The target is a response regulatory domain-containing protein from Bacteria.

Target sequence: MASTNSPYLLVVEDSDEDFEALNRVLGRHCEIEVPLRRCYDGDEALDFLYHKGDYAETETIGPPSLILLDLNMPGSNGREVLQQLKQDEQLRVIPVVVFTTSSNPKDIETCYRHGANSYLIKPMKVQQLKSSVCQLLNYWFGVTTLPETALSATALKRSA
Starting binder, a nanobody: QVQLQESGGGLVQAGGSLRLSCVASGRSISTDPMVWFRQAPGKERKFVAAIFLSLPNYAESVKGRFTISRDNAKNTVHLQMNSLKPEDTAVYYCHSTSMRGADRYWGKGTQVTVSS

Folding the sequences together gives this model.
Amino acid sequence: MASTNSPYLLVVEDSDEDFEALNRVLGRHCEIEVPLRRCYDGDEALDFLYHKGDYAETETIGPPSLILLDLNMPGSNGREVLQQLKQDEQLRVIPVVVFTTSSNPKDIETCYRHGANSYLIKPMKVQQLKSSVCQLLNYWFGVTTLPETALSATALKRSA
Amino acid sequence: QVQLQESGGGLVQAGGSLRLSCVASGRSISTDPMVWFRQAPGKERKFVAAIFLSLPNYAESVKGRFTISRDNAKNTVHLQMNSLKPEDTAVYYCHSTSMRGADRYWGKGTQVTVSS
Repeated sequence: MASTNSPYLLVVEDSDEDFEALNRVLGRHCEIEVPLRRCYDGDEALDFLYHKGDYAETETIGPPSLILLDLNMPGSNGREVLQQLKQDEQLRVIPVVVFTTSSNPKDIETCYRHGANSYLIKPMKVQQLKSSVCQLLNYWFGVTTLPETALSATALKRSA
Repeated sequence: QVQLQESGGGLVQAGGSLRLSCVASGRSISTDPMVWFRQAPGKERKFVAAIFLSLPNYAESVKGRFTISRDNAKNTVHLQMNSLKPEDTAVYYCHSTSMRGADRYWGKGTQVTVSS
């Protein structure tokens, strides 16, 4: 209901260091500031997206505009989260960028086969993190003149 | 809807080069993730390379030999394949995920055959 008018980035990341590095780049180096929500593991992310468990009272919060997803987390791993999201008829439309330490070719293959939008391998040099994250933000959130913020990127219409 | 058409395949000797192209129609792919997969006979489809915006990824078996790039003016993604090996023999497929992440599009494929 009100959710479609309040875009945000969901970051699924168990590492405080990695989250703070990302948060610093978003706050200091990109032209667009986007509200962040953080989940610490895959089970929390699924509970949030499905409004279950500790998030049962959040049914009025809309889906995120984009998910940054780490694959290697304690408990339910990010590979399972990605698979479940892309099998769900309502959630599969949410773009997912994998941001993870895994350089395993099978992880890369599986993620792209399941429809991940990109695969970013940690650690990145600060310059690479700035260019990739800010470019991502400009694409997905650089829409301030449309009547409402879409769940998908509308930057292509604006860039024309 | 998006339609993808691959070209540039063929027969080449080991050590040679080929350049594959994937031309999209129906809408701009400038910001879509674009992926190359390949499938050898009787095998499952395998990831080769991907590009999202300016960010490439490569399968380990092709790093240093293949380069993915995009030409947004021509709505095209390229795969430059150098130092080709017989193991690279496969049908190469171009793949795109829609902006919403719900629709996935595949080309019809282009055959690459690398002889000894």

Every structure and every outcome in this talk comes from computation; nothing here has been measured at the bench.

The first design has one change, F52Y. F52 sits in the binder's second binding loop, CDR2, and packs against N117, S118 and L136 of the target. Versus the baseline, F52Y is predicted to bind worse. The model gives no trustworthy placement for Y52, so there are no new contacts to read. The ring stays and a hydroxyl is added; perhaps that polar group finds no good partner in this setting. F52 stays.

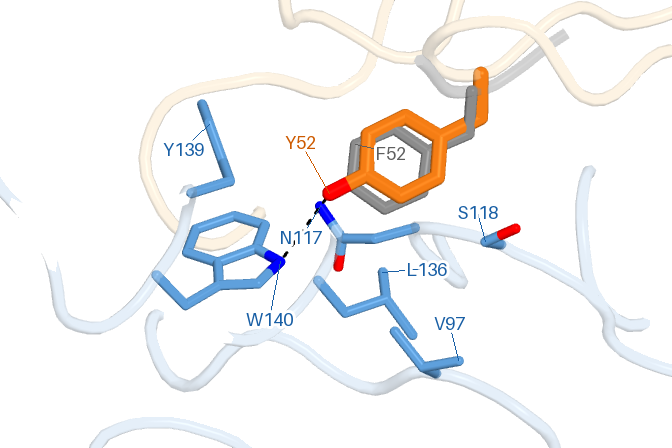
F52Y in close-up, with the old side chain gray, the new one orange and the target's residues, including N117, L136 and W140, blue. The close-ups each come from a single predicted structure, whose polar contacts are dashed; some don't hold up in repeat predictions, and the text doesn't count them.

The next design is L53P + S54V + G101W. In CDR2, L53 packs on the target's Q135 and S54 only grazes it. G101, in the third loop, CDR3, lightly touches the target's K86, R92 and V93. Following L53P + S54V + G101W, this binder is predicted to bind the target more weakly. None of the three new residues is placed with confidence. One possible reason is size, since tryptophan is far larger than glycine, but the design can't separate that from the stiff proline or the valine. The baseline is unchanged.

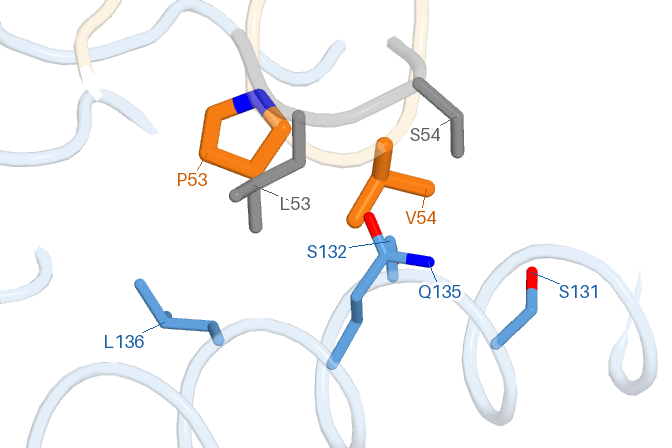
L53P and S54V, laid onto the earlier design's pose, near the target's S131, S132, Q135 and L136.

Now S30P + P33T + A50L. S30 and P33 are in the first loop, CDR1. S30 has no steady contact with the target, while P33 packs on N117. A50, in CDR2, packs on the target's Y112. S30P + P33T + A50L, applied to this binder, is predicted to yield a looser binder of the target. The new side chains have no reliable positions. Leucine is bulkier than alanine, so crowding near Y112 is a fair guess, though any of the three could be responsible. All three are dropped.

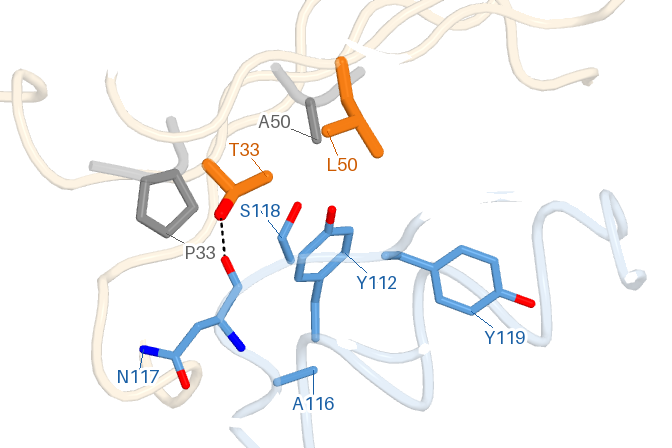
P33T and A50L, with Y112, N117 and Y119 among the target residues drawn.

Let's talk about N57D + T97L. N57, in CDR2, is busy: it hydrogen-bonds to the target's Y112, packs on that same tyrosine, and hydrogen-bonds to the backbone of Y119. T97, in CDR3, just brushes G115. The prediction is that this pair hurts binding. Neither D57 nor L97 gets a dependable pose. Aspartate is close to asparagine in size but brings a negative charge, which may not suit this spot. T97L came along too, so the blame is shared, and the baseline keeps N57 and T97.

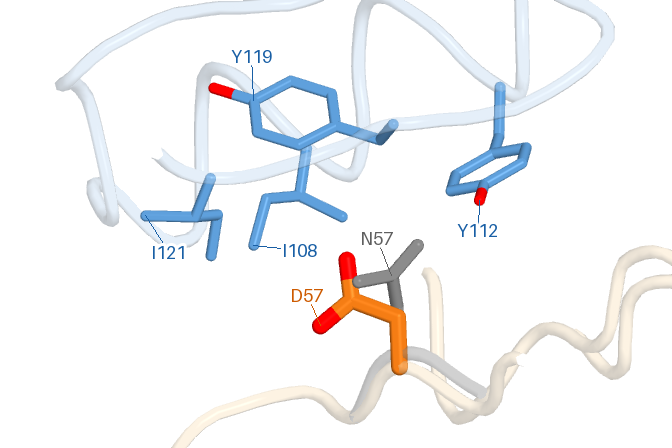
N57D, laid onto the earlier design's pose, beside the target's I108, Y112, Y119 and I121.

Same position, different chemistry: V35Y + N57W. V35, in CDR1, packs on the target's Y112, and N57 makes the contacts we just heard about. Versus the baseline, V35Y + N57W is predicted to bind worse. Again, there is no confident view of either new residue. Both changes put a large aromatic side chain near Y112, so a lack of room is the likely suspect. Which one matters more, we can't tell. V35 and N57 remain.

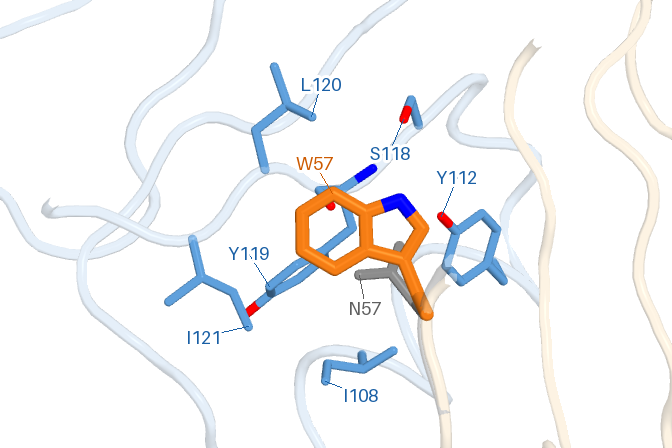
N57W, laid onto the earlier design's pose, with I108, Y112, Y119 and I121 among the target residues drawn.

Next comes N57L + T97L. N57 still holds its hydrogen bonds to Y112 and to the backbone of Y119, and T97 still only skims G115. Following N57L + T97L, this binder is predicted to bind the target more weakly. The model can't place either leucine securely. The side chain of L57 can't hydrogen-bond, and no packing shows up that would pay for the loss. T97L is here as well, so position 57 isn't tested alone. Neither change is kept.

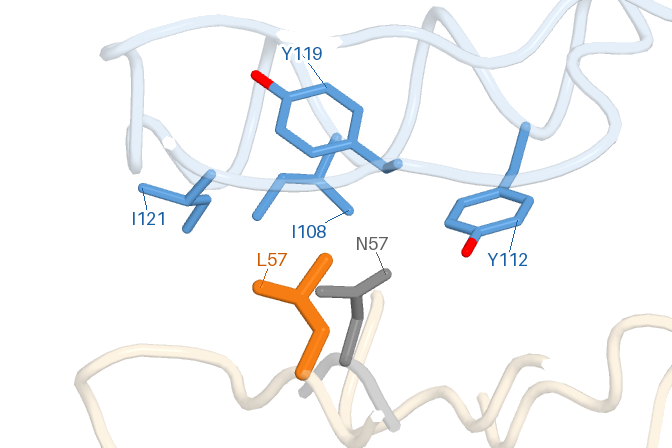
N57L beside the target's I108, Y112, Y119 and I121.

The following design is A50S + G101S + R104L. A50 packs on the target's Y112, and G101 lightly touches K86, R92 and V93. R104, in CDR3, hydrogen-bonds to the backbone of R113 and packs on H114. A50S + G101S + R104L, applied to this binder, is predicted to yield a looser binder of the target. No firm contacts come back for the new residues. Leucine at 104 can't make arginine's hydrogen bond, which may be part of the cost, but the two serines could contribute too. The baseline stands.

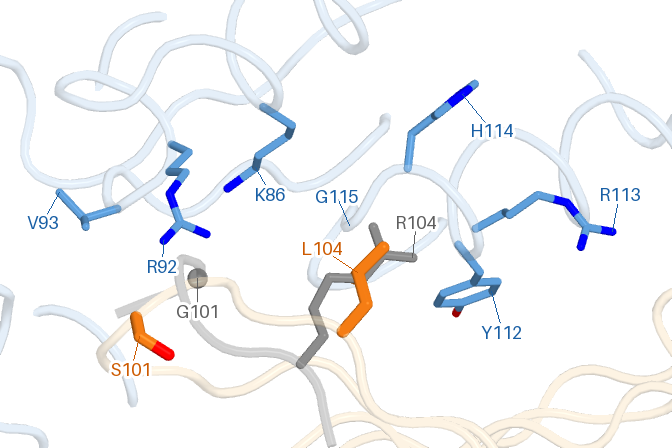
R104L and G101S, with R92, Y112, R113 and H114 among the target residues drawn.

Let's talk about M99E. M99 is in CDR3 and packs on the target's Y139. The prediction is that this change helps binding. E99 still packs on Y139, now hydrogen-bonds to it, and also packs on W140, while its backbone hydrogen-bonds to N117. Elsewhere, the backbone of R45 picks up a hydrogen bond to R113, L53 packs on Y139, and L55 reaches Q135. The likely reason is polarity: glutamate's side chain can hydrogen-bond with a tyrosine, and methionine's can't. E99 goes into the baseline.

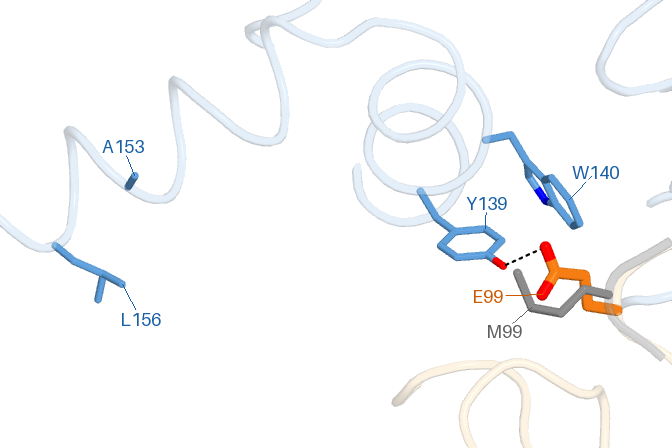
M99E beside the target's Y139, W140, A153 and L156.

On that new baseline, we have L55F + R100T. L55, in CDR2, packs on the target's S132, Q135 and L136. R100, in CDR3, makes glancing contact with R92, V93, I94, P95 and W140. Versus the baseline, L55F + R100T is predicted to bind worse. Neither replacement has a pose we can lean on. Threonine is much shorter than arginine and uncharged, so it may give up that long reach, but the phenylalanine is an equal suspect. L55 and R100 stay.

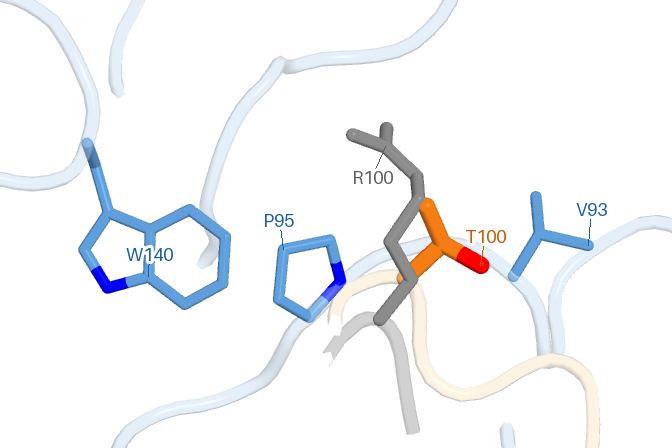
R100T beside the target's V93, P95 and W140.

Here is T31W + L55F + R100E. T31, in CDR1, packs on the target's Y139, and L55 and R100 have the contacts just described. Following T31W + L55F + R100E, this binder is predicted to bind the target far more weakly. All three new side chains lack a confident position. Two of them are large aromatics replacing smaller residues, so crowding is plausible. The contacts don't tell us how the three share the damage. Nothing is carried forward.

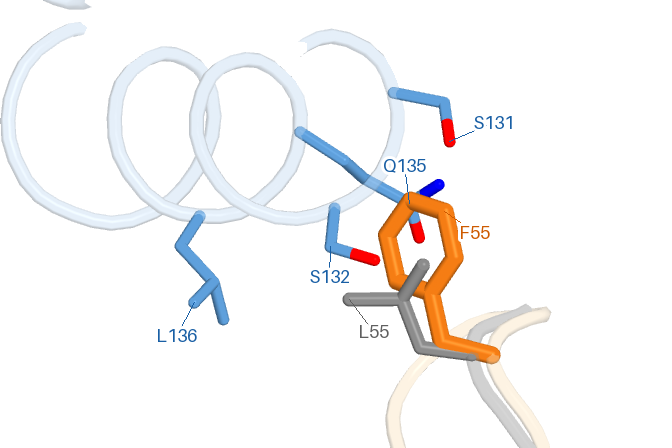
L55F, laid onto the earlier design's pose, near the target's S131, S132, Q135 and L136.

The next design is D32N + E99M. D32, in CDR1, has no lasting contact with the target. E99 packs on Y139 and W140, hydrogen-bonds to Y139, and uses its backbone to hydrogen-bond to N117. D32N + E99M, applied to this binder, is predicted to yield a looser binder of the target. The model commits to no pose for N32 or M99. Methionine can't replace glutamate's side-chain hydrogen bond, which fits what M99E did on its own. Still, D32N isn't ruled out as a contributor. E99 stays.

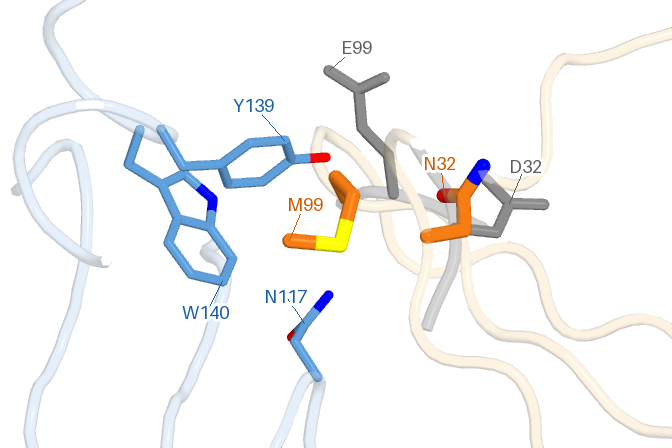
E99M and D32N beside the target's N117, Y139 and W140.

Let's talk about P33T + F52Y + N57M. P33 packs on the target's N117. F52 packs on N117, L136, Y139 and W140. N57 hydrogen-bonds to Y112 and to the backbone of Y119. The prediction is that this trio helps binding by a large margin. T33 packs on Y112 and N117 and hydrogen-bonds to N117's backbone. Y52 packs on N117 and L136 and hydrogen-bonds to W140. M57 gives up asparagine's hydrogen bonds but packs on I108, Y112, Y119 and I121.

Around them, F37 gains packing on E109 and W106 on R113, while backbone hydrogen bonds from R45 to R113 and from S54 to Q135 disappear. A plausible reading is that new packing and new polar contacts together outweigh the losses. F52Y alone was predicted to be worse, so the credit belongs to the group. All three join the baseline.

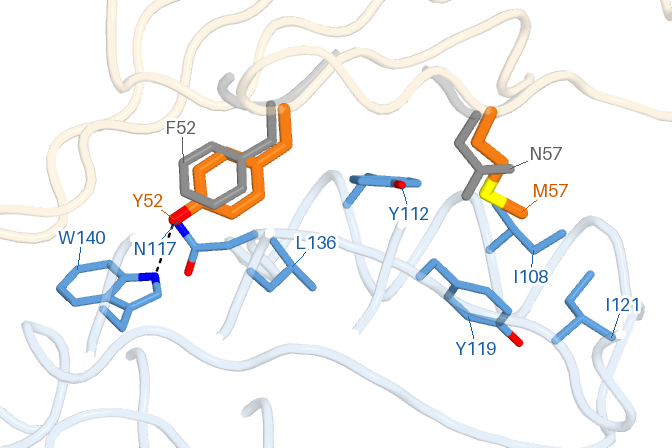
F52Y and N57M, with I108, Y112, N117, L136 and W140 among the target residues drawn.

With those in place, consider L55Y, a single change. L55 packs on the target's S132, Q135 and L136. Versus the baseline, L55Y is predicted to bind far worse. No reliable contacts appear for Y55. Tyrosine is bigger than leucine and carries a polar hydroxyl, so it may simply not fit where leucine packs. This time no other change shares the blame. L55 stays.

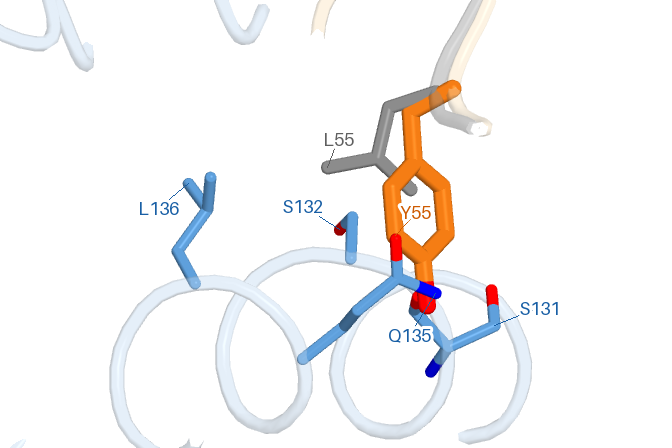
L55Y, laid onto the earlier design's pose, near the target's S131, S132, Q135 and L136.

Now A102Y + R104Q, both in CDR3. A102 packs on the target's R92. R104 hydrogen-bonds to the backbone of K86, R113 and H114, and packs on H114. Following A102Y + R104Q, this binder is predicted to bind the target more strongly. Y102 packs on K86, R92, H114 and G115 and hydrogen-bonds to H114's backbone. Q104 keeps only the hydrogen bond to R113's backbone. Tyrosine's larger surface probably makes up for what glutamine gives away, although the two changes aren't separated here. Both go into the baseline.

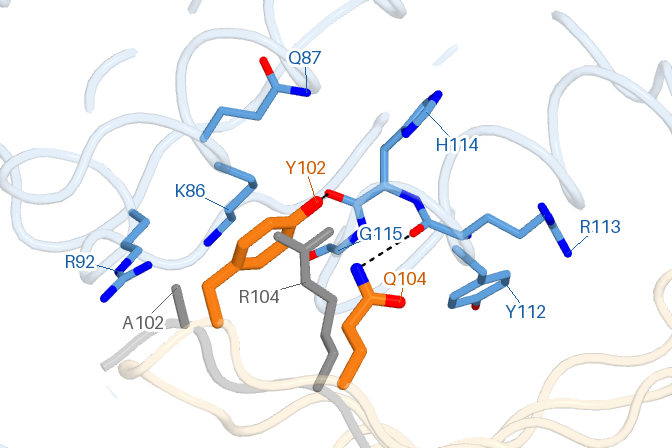
A102Y and R104Q, with K86, R92, R113 and H114 among the target residues drawn.

The next design, Y102F, removes just the hydroxyl. Y102 packs on the target's K86, R92, H114 and G115, and hydrogen-bonds to the backbone of H114. Y102F, applied to this binder, is predicted to yield a binder about equivalent to the baseline. F102 shows packing only on R92. The contact list shrinks but the predicted binding hardly moves, and the contacts don't explain why. Perhaps an aromatic ring is most of what this position needs. The baseline keeps Y102.

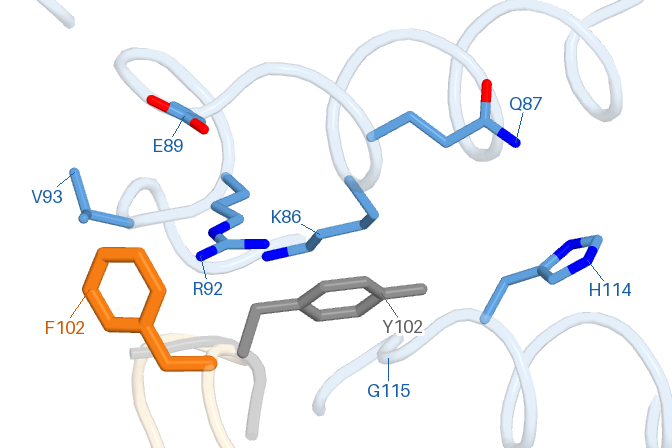
Y102F, with K86, R92, H114 and G115 among the target residues drawn.

Let's talk about T33L. T33 packs on the target's Y112 and hydrogen-bonds to the backbone of N117. The prediction is that this change hurts binding badly. L33 has no trustworthy placement. Leucine can't make threonine's hydrogen bond and is also bulkier. The earlier baselines had a proline here, with no such hydrogen bond, so its loss may not be the whole story. T33 stays.

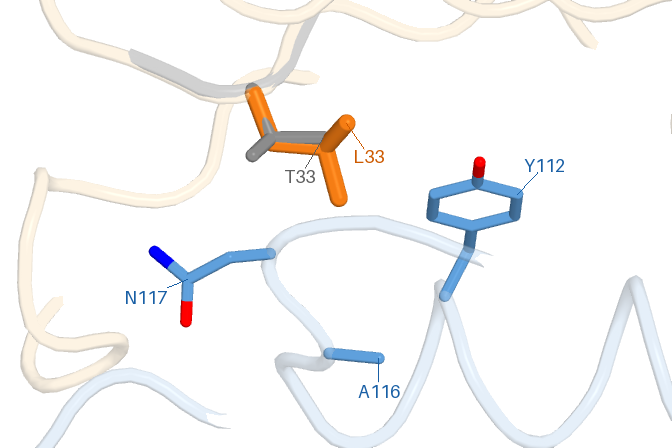
T33L, laid onto the earlier design's pose, beside the target's Y112, A116 and N117.

Then there is L55K + R100K + G101V. L55 packs on the target's S132 and L136. R100 now packs on V93, W140 and S159 and hydrogen-bonds to the backbone of R158, while G101 barely meets R92. Versus the baseline, L55K + R100K + G101V is predicted to bind far worse. None of the new residues is confidently placed. Lysine puts a positive charge where leucine packed on the target's L136, a likely problem, though the other two changes may add to it. All three are left out.

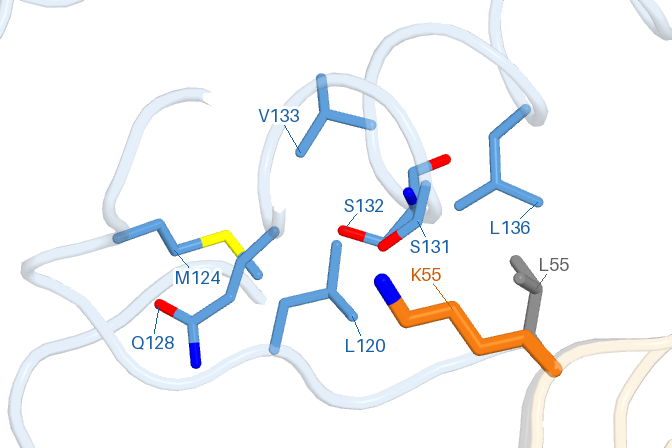
L55K, laid onto the earlier design's pose, with S131, S132, V133 and L136 among the target residues drawn.

So the best design overall is the starting nanobody with P33T, F52Y, N57M, M99E, A102Y and R104Q. It is predicted to bind far better than the start.

Best design: QVQLQESGGGLVQAGGSLRLSCVASGRSISTDTMVWFRQAPGKERKFVAAIYLSLPMYAESVKGRFTISRDNAKNTVHLQMNSLKPEDTAVYYCHSTSERGYDQYWGKGTQVTVSS

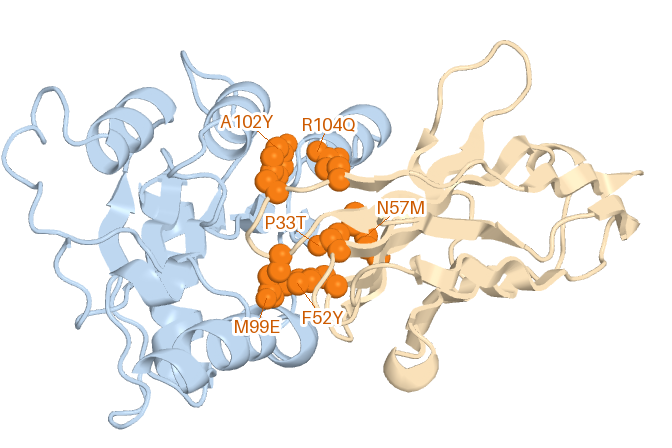
The whole complex, target in pale blue and binder in pale orange, with the side chains that differ from the start as orange spheres.

What does this target want from a binder, as far as the predictions go? Around its Y112, they favor a snug, mostly nonpolar surface: V35, A50 and F47, with M57 reaching on to I108 and I121. At 57, aspartate, tryptophan and leucine all sat in losing designs, each with a companion change, and methionine won as part of a trio. So a flexible nonpolar side chain looks good there, with that caveat.

Near N117, the predictions favor a small residue at 33 that can hydrogen-bond. Threonine does this in the best design, and leucine is clearly disfavored. Y52 belongs to the same winning group, but don't read it as a rule, because it lost when tried alone.

By Y139 and W140, a glutamate at 99 is the best-supported single choice. At 55, keep leucine: phenylalanine, tyrosine and lysine all lost, and tyrosine did so by itself.

Along the basic edge of the target, near K86, R92 and H114, an aromatic at 102 looks right, with or without the hydroxyl. At 104, a side chain that can hydrogen-bond to R113's backbone seems useful; glutamine sat in a winning pair and leucine in a losing trio. Keep R100 and G101 as well, since every design that changed them lost, though always alongside other changes.

What to avoid, then, is added bulk at 33 and 55, charge at 55, and the loss of polar contacts with nothing to replace them. And a change that fails alone may still deserve another look once its neighbors have changed.